The target is a putative glyoxalase/bleomycin resistance protein/dioxygenase superfamily protein from Pseudomonadota.

Target sequence: MASVRVVGTNHTSFTVRSLDRAIALFRDGLGFEMLSKGPRDPAAIQAITGVVGGDVTIAFLQGPSHRVELIEYHAPAARGSSAPRPCDSGFAHLALDVDDMDTALVVAHEHGLGLLGAVYVIDQGPNAGRRVAYFRDDNGLTLEFLEAKA

Starting minibinder sequence: NKMFKALEKLKDKVSDLVFNILKSNAEILLAKVEAKDEKEAEKAFKRFLRFIKSMIKMEEKKGSKKGKKVAKLYKELAKELVKFYKEFKKEMKQ

The two are predicted to dock like this:
């Protein structure tokens, strides 16, 4: 029986309005390490993504157990932005374990991330007692912070 | 209460968000201490001290005159918090 075997998770990617703001959030706010930043060939972008005339700058940042890719498009001129609600199809977010939700709230605020709802204390299951919150900015990011147990 | 006096020195020196977090932590700790709930008081104390230490680190990383002054106020608060908690533990052993 033929099948493909997934052998790992390589990264999560976000297209953002401002690459520099997203880098500041992940590097300066969340302690990720910058691995690279640079342009890509528009022909390669088209071949991979189907976007014609894509002029991009891409950064990769490494967290403790996960890598993020941050992409800013400078072209094509006809670009939208989306803010799907958690109930809208196509919504996605990245969840990060944090050591302290209070500090995470301060960091999120300093980097323009606002609460979508409230900080909630999980009451059942393997995560019971942990604080969780969703955050969104105007840059194209939605993050979930889940506080690690002490 | 010297802990709350030290907390008030940070009002208008830090963002409203930070001040409200400090106030909430102090109030939660006080409530657990007044209830003589040793387990929950210890959890509240550790959480509050951890947050204060994180805020000190953030202010010192800025490297500014303002950051150094605010870090000193956080350190004063941390000292009073530790004193407050030590007094509670002393009372619970009697």
């Amino acid at each position: 029986m033929a099948s493909v075997r997934v052998v790992g998770t390589n990264h999560t990617s976000f297209t953002v309005r401002s690459l520099d703001r997203a880098i500041a959030l992940f590097r300066d706010g969340l302690g990720f390490e910058m691995l690279s930043k640079g342009p890509r060939d528009p022909a390669a972008i088209q071949a991979i993504t189907g976007v014609v005339g894509g002029d991009v700058t891409i950064a990769f940042l490494q967290g403790p157990s996960h890598r993020v890719e941050l992409i800013e498009y400078h072209a094509p001129a006809a670009r939208g932005s989306s803010a799907p609600r958690p109930c809208d199809s196509g919504f996605a977010h990245l969840a990060l374990d944090v050591d302290d939700m209070d500090t995470a709230l301060v960091v999120a605020h300093e980097h323009g991330l606002g609460l979508l709802g409230a900080v909630y204390v999980i009451d059942q299951g393997p995560n019971a007692g942990r604080r969780v919150a969703y955050f969104r900015d105007d840059n194209g990011l939605t993050l979930e912070f889940l506080e690690a147990k002490a | 209460n010297k802990m709350f006096k030290a907390l008030e020195k940070l009002k208008d020196k830090v963002s409203d968000l930070v001040f409200n977090i400090l106030k909430s932590n102090a109030e939660i700790l006080l409530a657990k201490v007044e209830a003589k709930d040793e387990k929950e008081a210890e959890k509240a104390f550790k959480r509050f001290l951890r947050f204060i230490k994180s805020m000190i680190k953030m202010e010192e990383k800025k490297g500014s005159k303002k950051g150094k002054k605010v870090a000193k106020l956080y350190k004063e608060l941390a000292k009073e918090l530790v004193k407050f908690y030590k007094e509670f533990k002393k009372e619970m052993k009697q």

All structures and outcomes here are computational predictions, not laboratory measurements.

## Trial 1: R50M

R50M ranks lower than the starting design, which remains the current lead. At this position in binder helix 3, arginine and methionine both lie against target D100. The contact survives, so the cost may come from removing a positive charge beside an acidic loop.

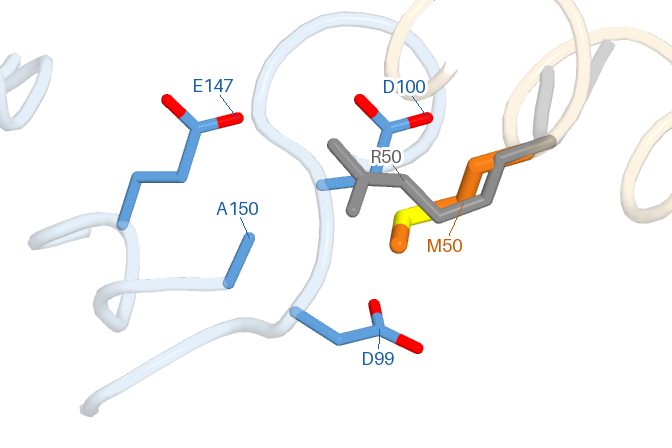
R50M, with the old side chain in gray, the new one in orange, and target D99, D100, E147 and A150 in blue. Here and below, any dashes link polar atoms that lie close in one sampled model; some don't hold up in repeat predictions, and the text doesn't count them.

## Trial 2: I21V/M55I

I21V/M55I is predicted to be strongly deleterious. In binder helix 2, the smaller V21 keeps target D102 but loses L105, while I55 in helix 3 keeps target V106 but loses T103. Binder S54 also loses its hydrogen bond to T103. Thinner packing seems to outweigh a new salt bridge from binder K62 to target E110, though neither mutation can be blamed alone.

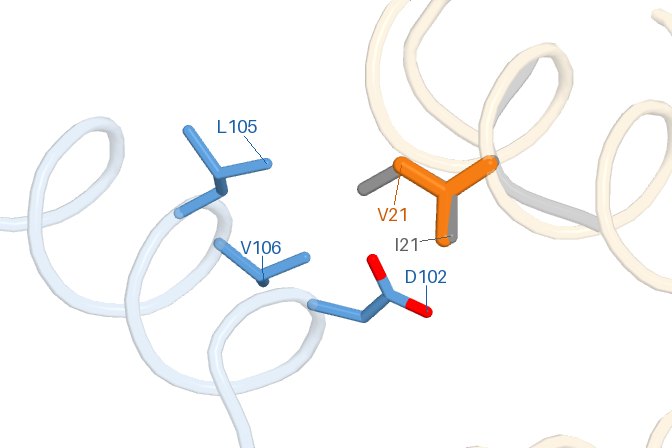
I21V beside target D102, L105 and V106.

## Trial 3: R47L

With R47L, the design is predicted to bind far worse. R47, in binder helix 3, forms a salt bridge with target E147 and rests against target R131 despite their like charges. Leucine cannot make that bridge, a plausible cause, but the variant's placement on the target is too uncertain to show new contacts.

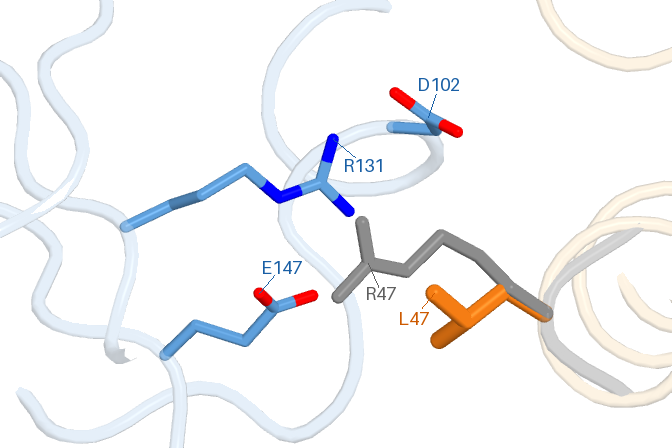
R47L laid onto the earlier design's pose, with target D102, R131 and E147.

## Trial 4: F51N

F51N ranks far lower. The phenylalanine projects from binder helix 3 across D102, T103 and V106 of the target helix. A small, polar asparagine probably cannot cover that surface, although the variant gives no reliable complex in which to check this.

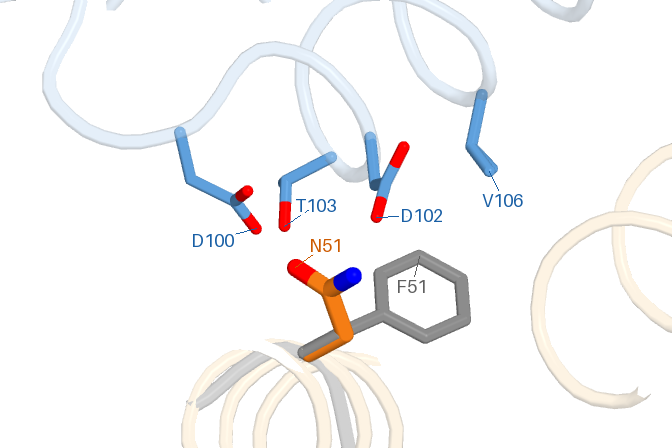
F51N laid onto the earlier design's pose, with target D100, D102, T103 and V106.

## Trial 5: I21L/K89R

I21L/K89R is predicted to improve binding and becomes the current lead. Binder L21 meets target D102 and L105 just as isoleucine does, and position 89 in helix 4 makes no lasting target contact with either side chain. Leucine's different branching may fit the surface better, but the contacts do not explain the gain, and the mutations are not tested separately.

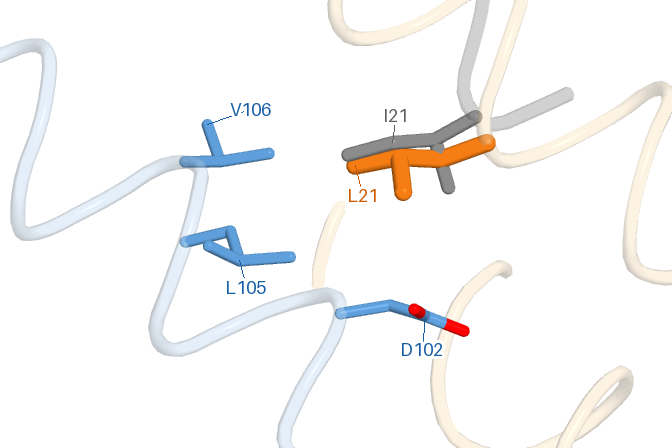
I21L beside target D102, L105 and V106.

## Trial 6: S54N

S54N ranks far higher and joins I21L/K89R in the current lead. Serine, in binder helix 3, touches and hydrogen-bonds to target T103. Asparagine preserves this and adds a hydrogen bond to target D99, so its longer amide side chain appears suited to spanning the target's loop and helix. Elsewhere, binder R47 gains a hydrogen bond to the backbone of target G129, which may also help, while binder M58 loses contact with target V106.

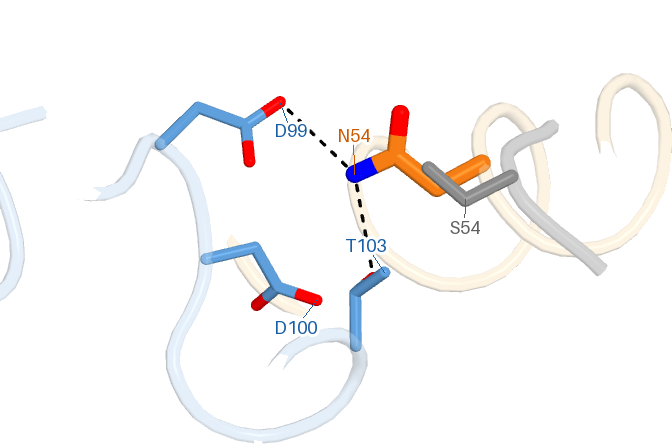
S54N beside target D99, D100 and T103.

## Trial 7: S15P/E27K

The pair S15P/E27K is predicted to be neutral and is not kept. Binder position 15 sits in a loop and position 27 in helix 2, and neither engages the target consistently before or after. That may be why a stiffer loop residue and a charge reversal together matter so little.

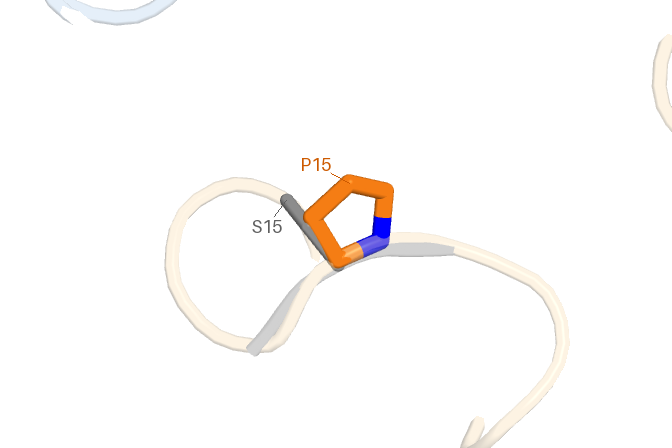
S15P, with no target residue close enough to draw.

## Trial 8: K86E

K86E ranks about level with the current lead, which stays. Neither lysine nor glutamate at this position in binder helix 4 holds a contact with the target. Binder K46 newly touches target A150, without evident benefit.

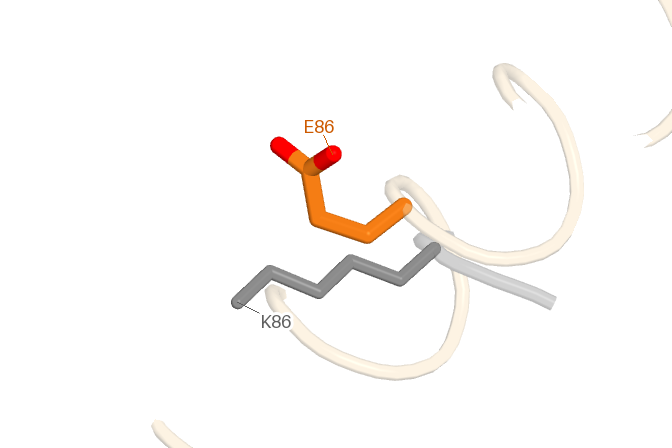
K86E, with no target residue near enough to show.

## Trial 9: L21V/N54A

L21V/N54A is predicted to impair binding severely. In the current lead, binder L21 meets target D102 and L105, and binder N54 hydrogen-bonds to target D99 and T103. Valine has less reach than leucine, and alanine's side chain cannot form hydrogen bonds. Either loss could matter, and the variant cannot be placed reliably enough to examine its contacts.

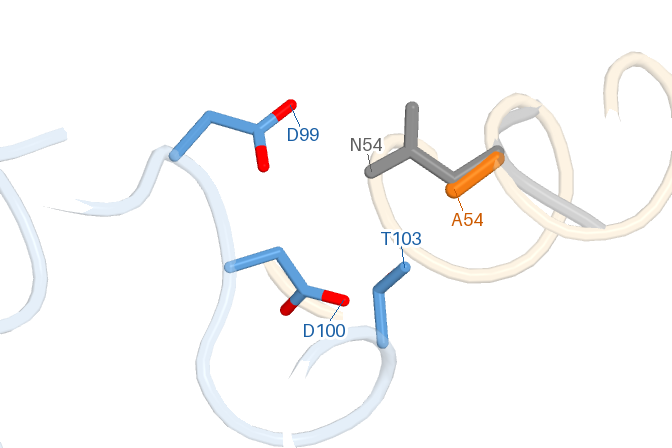
N54A laid onto the earlier design's pose, with target D99, D100 and T103.

## Trial 10: V18T/F51Y

V18T/F51Y ranks far worse. V18 in binder helix 2 sits against target V106, which the more polar threonine only grazes. Binder Y51 retains the ring's contacts with target D102, T103 and V106, but binder M55 loses T103. Added hydroxyl groups may suit this partly nonpolar patch poorly, though each mutation's share is unknown.

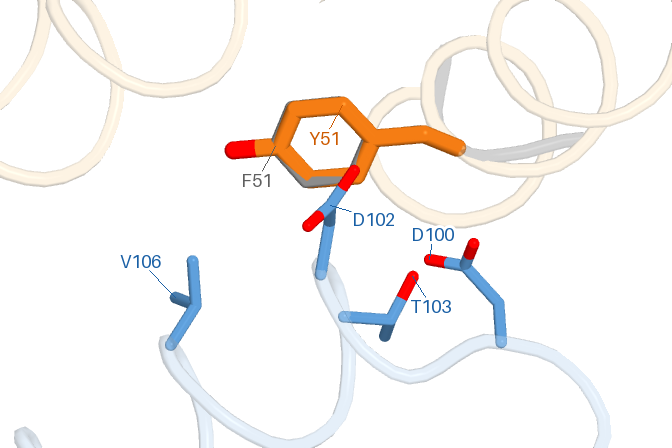
F51Y beside target D100, D102, T103 and V106.

## Trial 11: R47Q

The R47Q variant is predicted to bind worse. Binder R47 offers a salt bridge to target E147, a hydrogen bond to the G129 backbone and packing against R131, whereas glutamine merely brushes target D100, R131 and E147. Together with R47L, this suggests that the position needs arginine's reach and charge, and that polarity alone is insufficient.

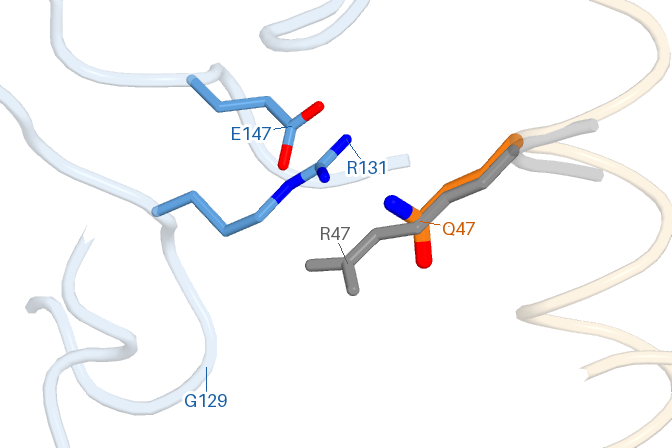
R47Q beside target G129, R131 and E147.

## Trial 12: E40G/K62R

E40G/K62R is predicted to be neutral, so the current lead is unchanged. Both positions lie in binder helix 3. Position 40 has no persistent target partner in either form, while R62 forms a salt bridge with target E110 that lysine lacks in the current lead. Such bridges often add little when water competes for the charges, or glycine could offset a gain by loosening the helix.

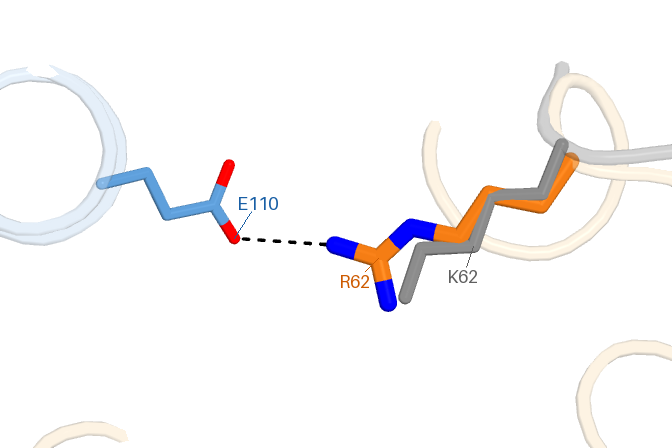
K62R beside target E110.

## Trial 13: Y74H

Y74H leaves the ranking about the same and is not carried forward. Neither ring at this site in binder helix 4 keeps contact with the target, which probably explains the tolerance.

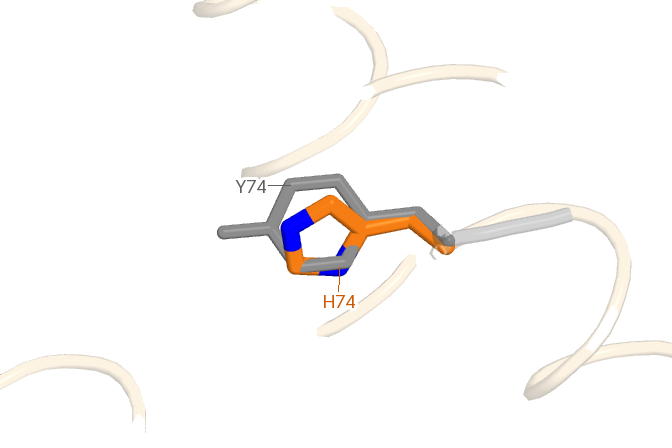
Y74H, with no target residue within drawing range.

## Trial 14: V82I

V82I is predicted to be neutral, and the current lead stands. The mutation slightly enlarges a nonpolar side chain in binder helix 4, which has no regular part in the interface before or after.

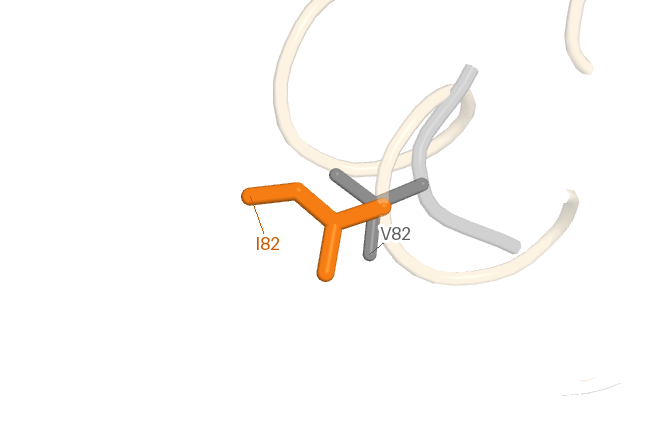
V82I, with no target residue close enough to appear.

## Trial 15: V18Y/N25R

V18Y/N25R ranks far lower than the current lead. In binder helix 2, it replaces the valine that touches target V106 and the asparagine that hydrogen-bonds to target D102. Both replacements are much larger and may crowd the interface, even though arginine could in principle pair with aspartate. The modelled arrangement is too uncertain to confirm this, and neither mutation is isolated.

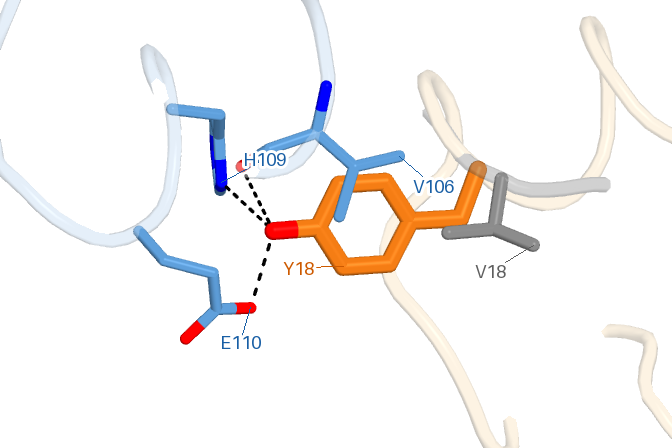
V18Y beside target V106, H109 and E110.

## The final design

The best design carries I21L/S54N/K89R. It ranks far higher than the start, and its interface is predicted with confidence.

Final sequence: NKMFKALEKLKDKVSDLVFNLLKSNAEILLAKVEAKDEKEAEKAFKRFLRFIKNMIKMEEKKGSKKGKKVAKLYKELAKELVKFYKEFRKEMKQ

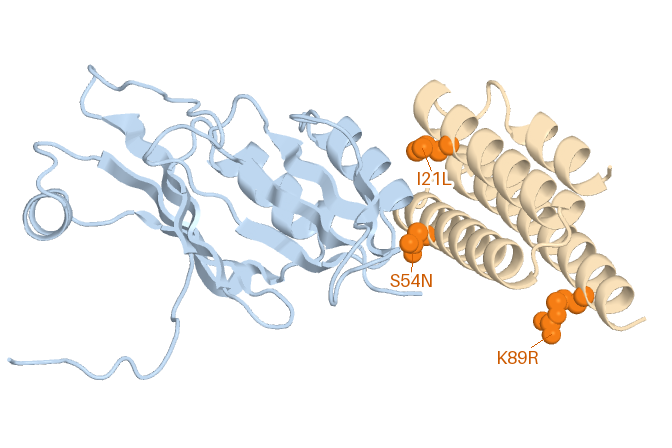
The whole final complex, with the target in pale blue, the binder in pale orange, and side chains that differ from the start as orange spheres.

## What this target wants

The predictions favor nonpolar side chains from binder helices 2 and 3 covering the target helix. In the final design, binder L17 meets target H109, V18 meets V106, and L21 meets D102 and L105. Binder F51 spans target D102, T103 and V106, with M55 against T103 and V106, and M58 against V107.

Around that patch, they favor polar groups with suitable reach. The clearest gain is asparagine at binder position 54, linking target D99 and T103. Arginine is preferred at binder position 47, for target E147 and the G129 backbone, and at position 50, beside target D99 and D100. Binder N25 supplies a hydrogen bond to target D102.

The predictions argue against uncharged replacements for binder R47 or R50, and against a small polar residue in place of F51. Paired mutations also caution against I21V/M55I and L21V/N54A, which shorten reach, against hydroxyls at 18 and 51, and against bulk at 18 and 25. Mutations confined to positions outside the interface show no predicted gain, and neither variant that adds a salt bridge to target E110 ranks higher.